# Fitting an antibody to a helix-turn-helix protein

An aspartate sits on a helix between a glutamate and an arginine, offering a binder both a negative charge and a backbone hydrogen-bond partner. It belongs to our target, an HTH cro/C1-type domain-containing protein from Eubacteriales. No binder here has been made or tested, and all structures and binding effects are predictions.

Target sequence: METITTGKRLKALREDRGLSQSQLAKKADINSRVLQTYEQDDRDIAGAKLKTLLKVCVALECRLEDIVTDDETLALIAAYNRR

Starting antibody Fv: VH: QVQLPESGPRLVKPSETLSLTCSVSGESISNSLAQWTWIRQHPGKGLEWIGNIRHSGNSNYSPSLKTRLTISIDTSKNQFYLRLNSATAADTAVYYCARSRLVFTEIHGYASIMDVWGQGTTVTVSS VL: DIVMTQSPLSLPVTPGEPASISCRSSQSLVDSDNINRLDWYLQKPGQSPQLLIYLASVRASGVPDRFSGSGSGTYFTLKISRVEAEDVGVYYCMQSLDMPRTFGQGTKVEIK

Predicted structure:
Amino acid sequence: METITTGKRLKALREDRGLSQSQLAKKADINSRVLQTYEQDDRDIAGAKLKTLLKVCVALECRLEDIVTDDETLALIAAYNRR
Amino acid sequence: QVQLPESGPRLVKPSETLSLTCSVSGESISNSLAQWTWIRQHPGKGLEWIGNIRHSGNSNYSPSLKTRLTISIDTSKNQFYLRLNSATAADTAVYYCARSRLVFTEIHGYASIMDVWGQGTTVTVSS
Amino acid sequence: DIVMTQSPLSLPVTPGEPASISCRSSQSLVDSDNINRLDWYLQKPGQSPQLLIYLASVRASGVPDRFSGSGSGTYFTLKISRVEAEDVGVYYCMQSLDMPRTFGQGTKVEIK
Repeated sequence: METITTGKRLKALREDRGLSQSQLAKKADINSRVLQTYEQDDRDIAGAKLKTLLKVCVALECRLEDIVTDDETLALIAAYNRR
Repeated sequence: QVQLPESGPRLVKPSETLSLTCSVSGESISNSLAQWTWIRQHPGKGLEWIGNIRHSGNSNYSPSLKTRLTISIDTSKNQFYLRLNSATAADTAVYYCARSRLVFTEIHGYASIMDVWGQGTTVTVSS
Repeated sequence: DIVMTQSPLSLPVTPGEPASISCRSSQSLVDSDNINRLDWYLQKPGQSPQLLIYLASVRASGVPDRFSGSGSGTYFTLKISRVEAEDVGVYYCMQSLDMPRTFGQGTKVEIK
């Protein structure tokens, strides 16, 4: 069984915060069409530039592990947090 | 185990402020997937959603209460609060705190569910 | 605000028999992903509410399979296939599509 995608997690968090795609794009200072491609899973936000991913997490007031789904990346985040 | 005990005065005089505290134990209130929620239940009636707050301080209020309502959060104390000004007898109810949590599911994508509730505290507004 | 209306408001039952509760909403509860944002709660006597069903038909963890939810759009049903004594209490539907969240009036299920 597949886990929910990064795009669907991103959409869920955005809607849970009551933000439109354009509102989140403005708040995160990123391109609205690029945000759209992340939510549609056309591009994986977990592979975006670190600054882009962090800007989105700051705007959503969430953690990296709320969006990323890959077990290896989650393990690295956990290891990083233990430093 | 996450628990949400409510506390505060049981009796509030008309025109005074109803103030309640929800103490969160068993997890950090800074949970980014949570909306910390107040619900009330009037005598002999059903449940009424009052409002919620996130760890960031962002809140949503029931439109019927919005002008009198403040919900606040103190992440250092792991608590969130209800303040309802200008109380009337219509505010007499059992008050619950609850955690509404974003869950991800493979079949339906995601849901926001109130999966943990406090035990409830009765507040009476009376002379 | 989305108005939620339950029927019946009182439901006396005989243990072992089925029970059915309906919930109607003043507008469709279908979101942009075609998901029905309707939840059911049970409040047993002297207890806080507990989640039974979410997204119209998904049972919460630990909820017995005699409980089932169905429906779509503006009309939803909770069914108990064989009522047990522990199932008494007040059942509430709640819409989770829009803010503010709104509940039905409740259906009191009791043993006759």

Numbering runs sequentially along each chain. The heavy-chain loops reach the target's N-terminus, the helix carrying that aspartate (D16), and the stretch from E61 to D66, while light-chain D33 pairs with target K11. Each variant is built on and compared with the current lead, initially the starting antibody.

## CDR-H3, CDR-H2 and the target helix

Problem: Any binding benefit from heavy-chain R54K, L102W and F104Y?

Solution: None. Together they are a large predicted liability. Originally, heavy-chain R54 forms a salt bridge with target D16, while heavy-chain L102 and F104 cover the helix. The variant cannot be placed reliably, so crowding by tryptophan is only a guess.

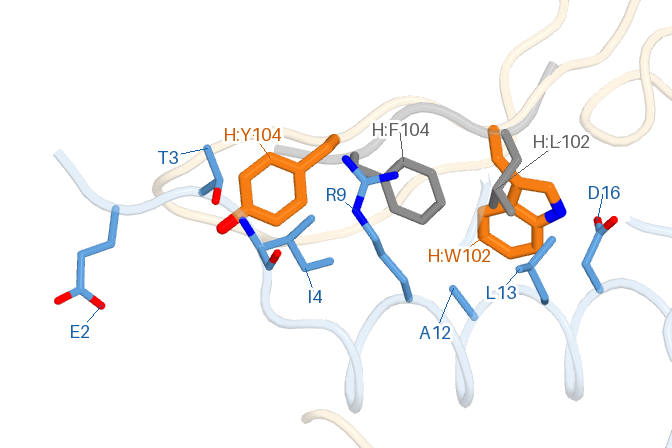
Heavy-chain L102W and F104Y overlaid on the earlier pose near target I4, R9, A12, L13 and D16, with old side chains gray, new ones orange and target residues blue. Throughout, dashed lines are the polar contacts of just the one model drawn; only those that persist from model to model count as bonds in the text.

Problem: What do heavy-chain N58M and F104L plus light-chain D33Y do to binding?

Solution: Decline, predicted to be steep. The replaced residues supply a hydrogen bond to target E61, aromatic packing on the helix and the salt bridge to target K11. No trustworthy pose emerges to separate their effects.

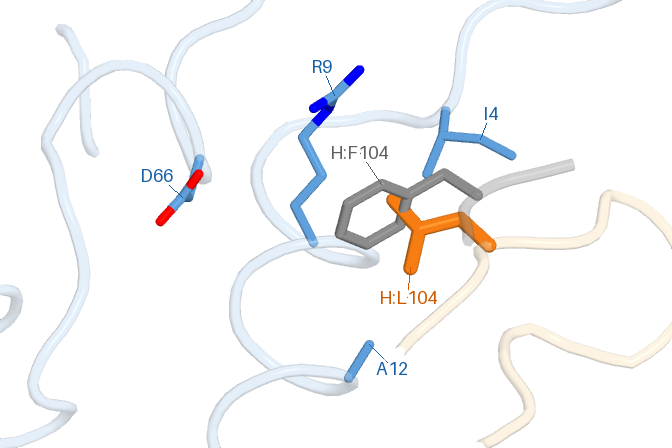
Heavy-chain F104L near target I4, R9 and A12.

Problem: Are heavy-chain H55Y and F104D bad news for binding?

Solution: Yes, the prediction is bad news. The tyrosine only grazes target E61 and R63. The aspartate pairs with target R9 but gives up the ring's packing on R9 and A12, and heavy-chain R54 loses its bonds to target D16. A new salt bridge apparently cannot offset these losses.

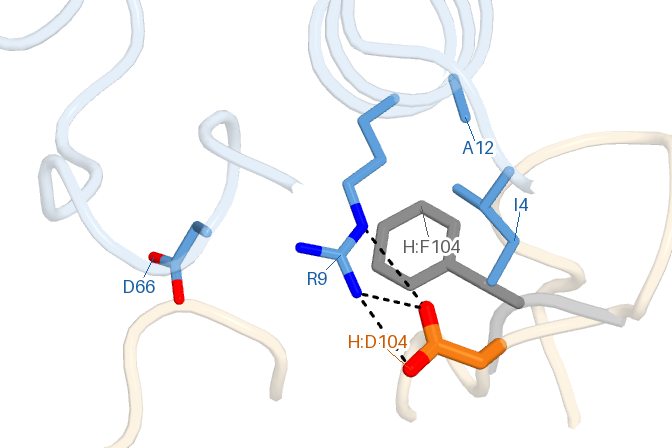
Heavy-chain F104D near target I4, R9 and A12.

Problem: Does binding gain from heavy-chain R54Y, S56A and E106Y?

Solution: No predicted benefit, no harm. Heavy-chain Y54 keeps the hydrogen bond to target D16's backbone, losing the salt bridge but also a like-charge clash with target R17, which may even out. Heavy-chain A56 cannot hydrogen-bond to target E61, and heavy-chain 106 shifts from target M1 to E2.

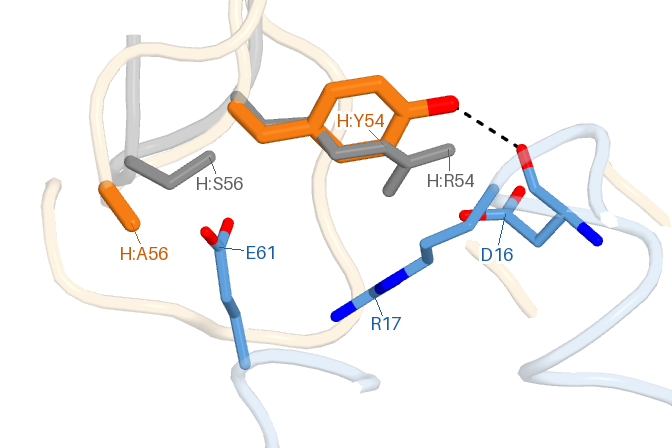
Heavy-chain R54Y and S56A near target D16, R17 and E61.

Problem: What verdict describes the binding effect of heavy-chain F104Y and Y110H?

Solution: Negligible, in the model. The new tyrosine covers target I4, R9 and A12 as phenylalanine does, and histidine retains the contact with A12 and hydrogen bond to E15. Ring-for-ring exchanges seem tolerated here, although heavy-chain Q35 loses its bond to target D16.

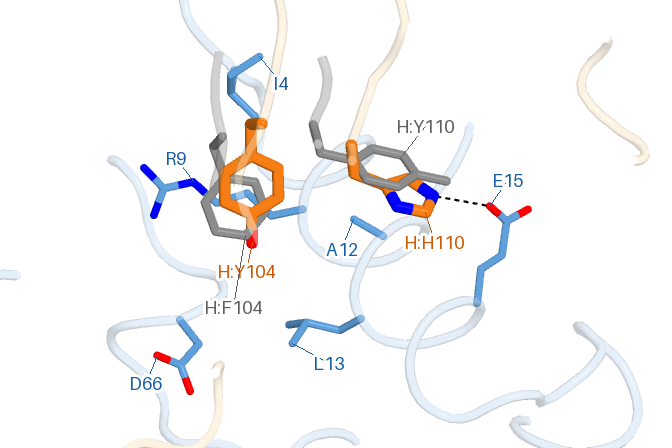
Heavy-chain F104Y and Y110H near target I4, R9, A12 and E15.

## Around target R17 and E61

Problem: May I ask whether heavy-chain R54A is bad news?

Solution: Yes, predicted binding falls. Arginine touches target D16 and R17, whereas alanine holds no lasting contact. Removing the repulsion with R17 seems insufficient when nothing fills the space.

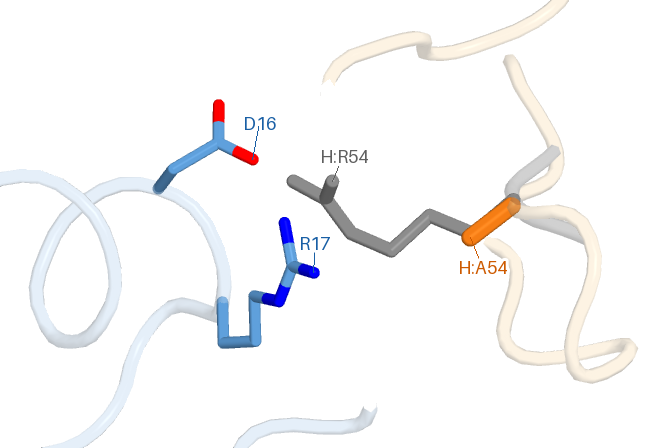
Heavy-chain R54A near target D16 and R17.

Problem: Any benefit from heavy-chain R54L, H55Y and N58T?

Solution: Yes, a predicted benefit, and this becomes the current lead. Leucine gives up the bonds to target D16 and rests against R17 and E61 without a competing charge. Tyrosine lies on target E61 and R63, where histidine only brushes E61. Threonine keeps the E61 hydrogen bond and adds packing. The gain plausibly comes from covering the carbon stems of these charged residues, though no single substitution can claim it.

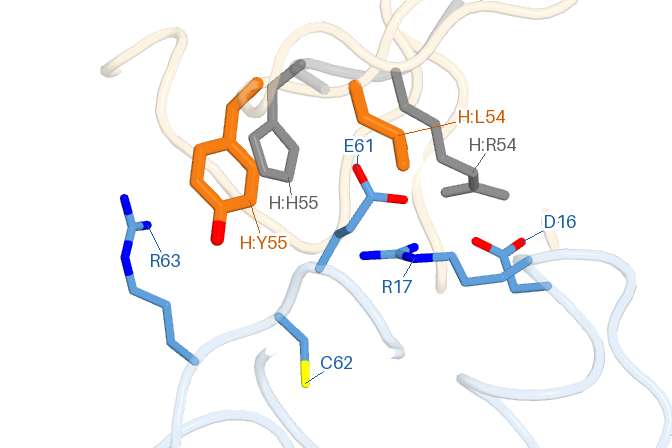
Heavy-chain R54L and H55Y near target D16, R17, E61 and R63.

Problem: How does binding respond to heavy-chain S30E, S32I and L54I?

Solution: Decline, as modelled. Heavy-chain 30 loses its backbone hydrogen bond to target R63. Heavy-chain I32 adds packing but forfeits serine's hydrogen bond to target D66, while heavy-chain I54 keeps leucine's partners. Those CDR-H1 bonds may be worth more than the added bulk.

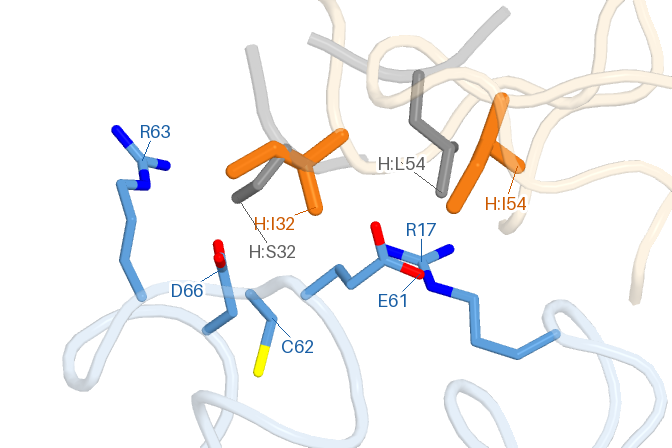
Heavy-chain S32I and L54I near target R17, E61, R63 and D66.

## Along CDR-H3

Problem: Do heavy-chain T105S and Y110H spell trouble?

Solution: No, they are predicted to be neither good nor bad. Serine skims target I4, where threonine has no stable contact. Histidine again preserves the A12 packing and E15 hydrogen bond, which may be what this position needs.

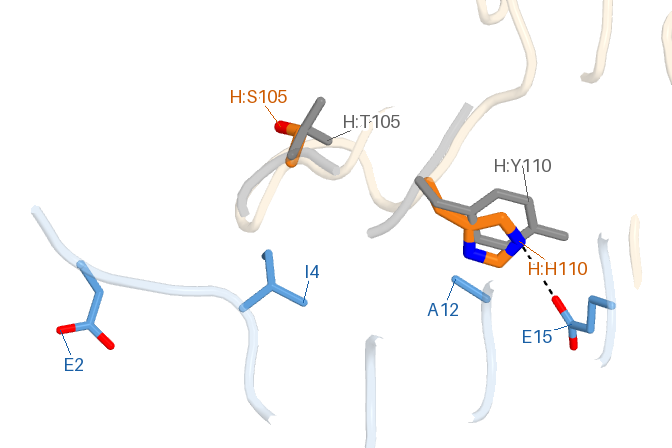
Heavy-chain T105S and Y110H near target I4, A12 and E15.

Problem: Is anything gained from heavy-chain V103I?

Solution: No benefit and no harm are expected. Neither side chain steadily engages the target, so the extra carbon probably has nothing to cover.

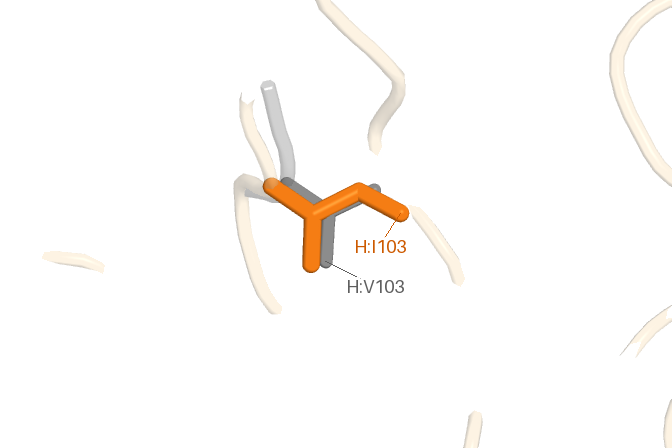
Heavy-chain V103I, with no target residue close enough to draw.

Problem: Which word sums up heavy-chain L102F with T105D?

Solution: Decline, and a large one in the prediction. Phenylalanine adds target A12 to leucine's contacts with L13 and D16, while heavy-chain F104 loses A12. The aspartate, like the threonine, has no steady partner. The rings may compete for room, but the contacts do not explain so large a drop.

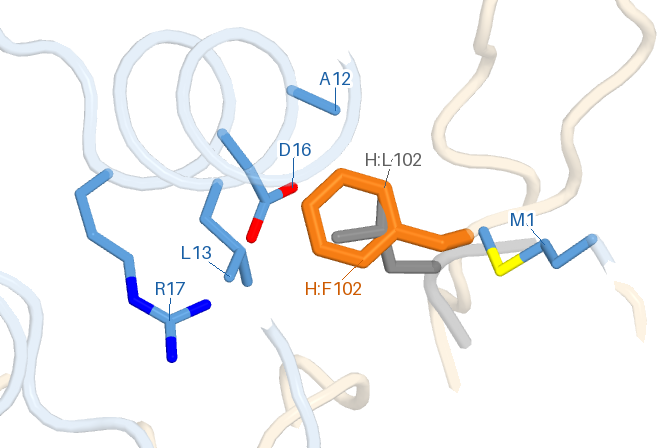
Heavy-chain L102F near target A12, L13 and D16.

## CDR-H1 and its neighbours

Problem: Would heavy-chain S32W, T58S and L102I be bad news?

Solution: Yes, very bad news for predicted binding. The original residues hydrogen-bond to target D66, hydrogen-bond to E61 and pack on L13, respectively. Tryptophan may be too big for serine's place, but without a dependable pose the cause stays open.

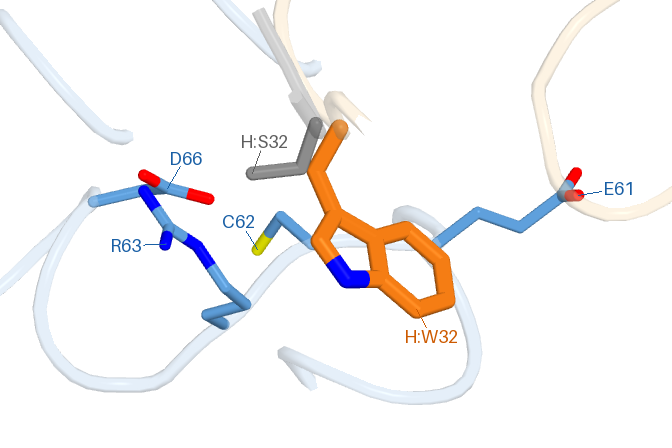
Heavy-chain S32W near target C62, R63 and D66.

Problem: Does heavy-chain Q35K offer a binding benefit?

Solution: Yes, a predicted one, making this the current lead. Glutamine's hydrogen bonds to target D16 give way to a salt bridge. Heavy-chain S112 and light-chain S32 lose hydrogen bonds to target D16 and E15, respectively, yet the charge pair seems to outweigh them. D16 regains the positive partner it lost with heavy-chain R54L.

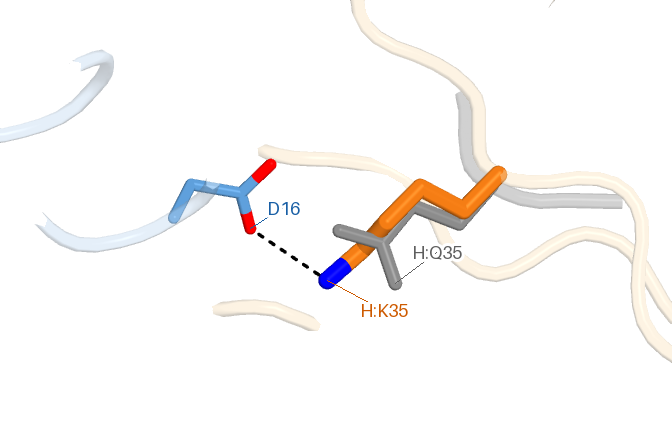
Heavy-chain Q35K beside target D16.

## The target's loops and helix face

Problem: A verdict on the effect of heavy-chain S56T and E106I?

Solution: Improvement, by prediction, and both join the current lead. Threonine keeps serine's hydrogen bond and packing with target E61. Isoleucine replaces an acid lying against target E2 and also reaches T3. Relief of repulsion and broader packing could both help, though neither substitution is tried alone.

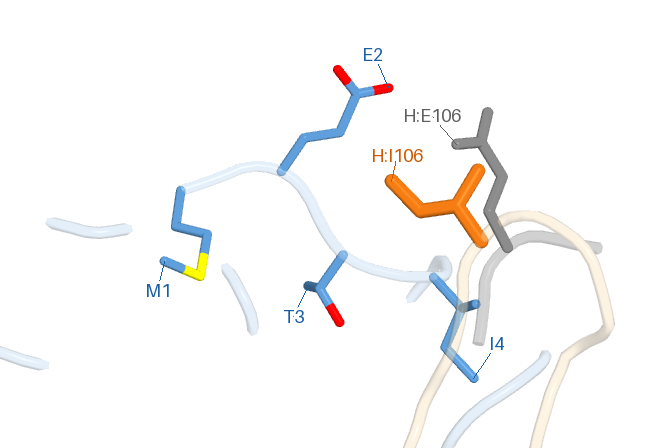
Heavy-chain E106I near target E2 and T3.

Problem: Is heavy-chain T56F unwelcome news for binding?

Solution: Yes, in the model. The ring touches target E61 and C62 but cannot replace threonine's hydrogen bond to E61. Since alanine here also lacks that bond and appears in a neutral variant, ring size may contribute too.

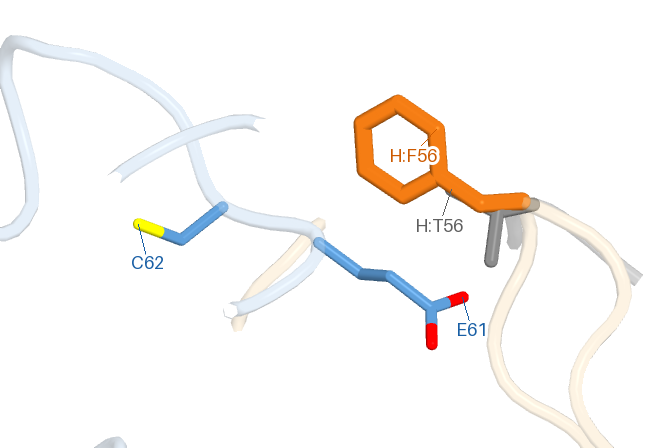
Heavy-chain T56F near target E61 and C62.

Problem: Any benefit from heavy-chain T105L and light-chain M99L?

Solution: No predicted benefit, no harm. Heavy-chain 105 only brushes target I4 before and after, and light-chain 99 has no steady contact either way. Both appear too peripheral for these changes to matter.

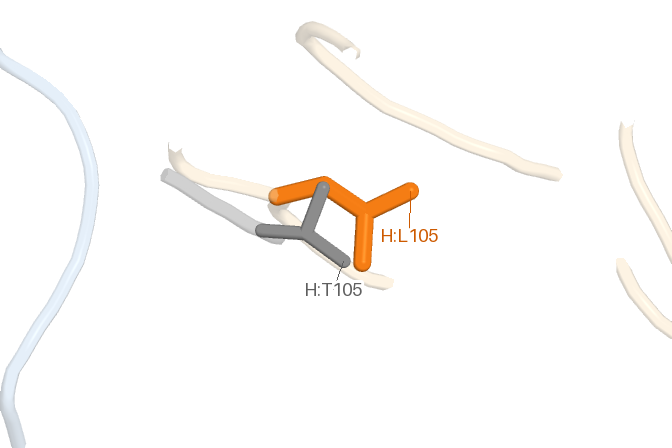
Heavy-chain T105L, with no target residue near enough to show.

Problem: What follows from heavy-chain F104A and I106V?

Solution: Decline, as computed. Alanine abandons target I4, R9 and A12, and valine only grazes M1 and E2 where isoleucine covers E2 and T3. Heavy-chain Y110 picks up target I4 and R9 but loses its E15 bond. The shorter side chains probably leave too much surface bare.

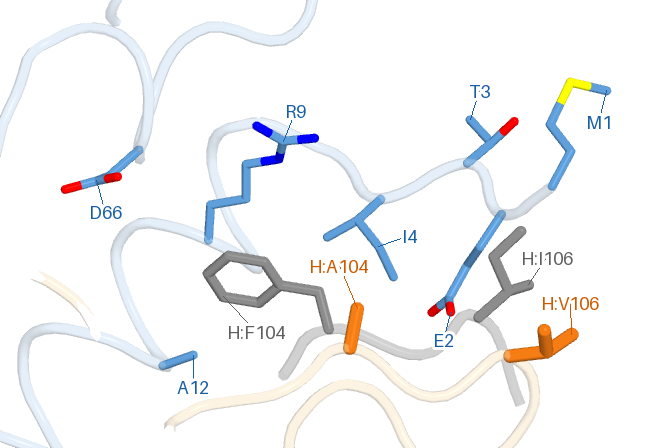
Heavy-chain F104A and I106V near target E2, T3, I4, R9 and A12.

Problem: Finally, are heavy-chain T58F and Y110E bad news?

Solution: Yes, predicted binding drops sharply. Phenylalanine cannot supply threonine's hydrogen bond to target E61, and glutamate would put an acid beside target E15 in place of tyrosine's hydrogen bond. With no credible pose, both explanations remain inferences.

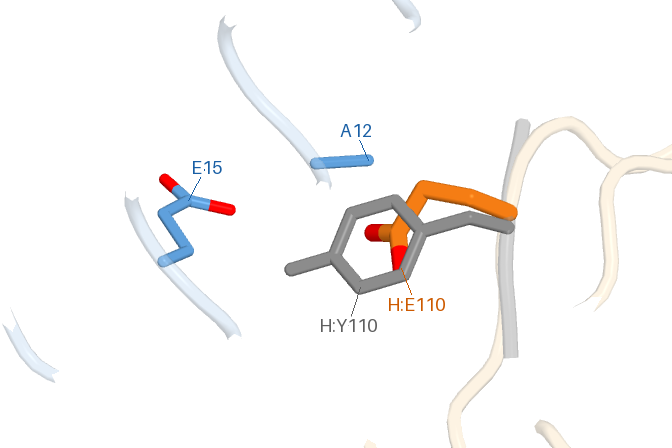
Heavy-chain Y110E near target A12 and E15.

## What the target wants

The best design carries heavy-chain Q35K, R54L, H55Y, S56T, N58T and E106I. Its interface is modelled with confidence, and it is predicted to bind far better than the starting antibody.

Final sequence: VH: QVQLPESGPRLVKPSETLSLTCSVSGESISNSLAKWTWIRQHPGKGLEWIGNILYTGTSNYSPSLKTRLTISIDTSKNQFYLRLNSATAADTAVYYCARSRLVFTIIHGYASIMDVWGQGTTVTVSS VL: DIVMTQSPLSLPVTPGEPASISCRSSQSLVDSDNINRLDWYLQKPGQSPQLLIYLASVRASGVPDRFSGSGSGTYFTLKISRVEAEDVGVYYCMQSLDMPRTFGQGTKVEIK

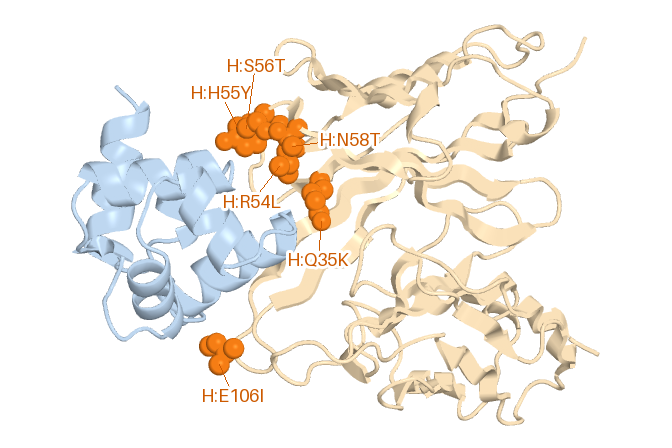
The final complex, with the target pale blue, the binder pale orange and the changed side chains as orange spheres.

On the helix, the predictions favor lysine at heavy-chain 35 for target D16, leucine at heavy-chain 102 against target L13, and an aromatic ring at heavy-chain 104 over target I4, R9 and A12. Heavy-chain 110 suits a ring that can hydrogen-bond to target E15, and light-chain D33 remains paired with target K11.

Around target R17, E61 and R63, they favor uncharged packing from heavy-chain L54 and Y55, with small hydroxyl side chains at heavy-chain 56 and 58 for target E61 and at heavy-chain 32 for target D66. Isoleucine at heavy-chain 106 suits target E2 and T3.

The predictions argue against alanine at heavy-chain 54 and a large ring at heavy-chain 56. Less certainly, because these changes come with others, they discourage bulk at heavy-chain 32, 58 and 102, removing the ring at heavy-chain 104, and an acid at heavy-chain 110.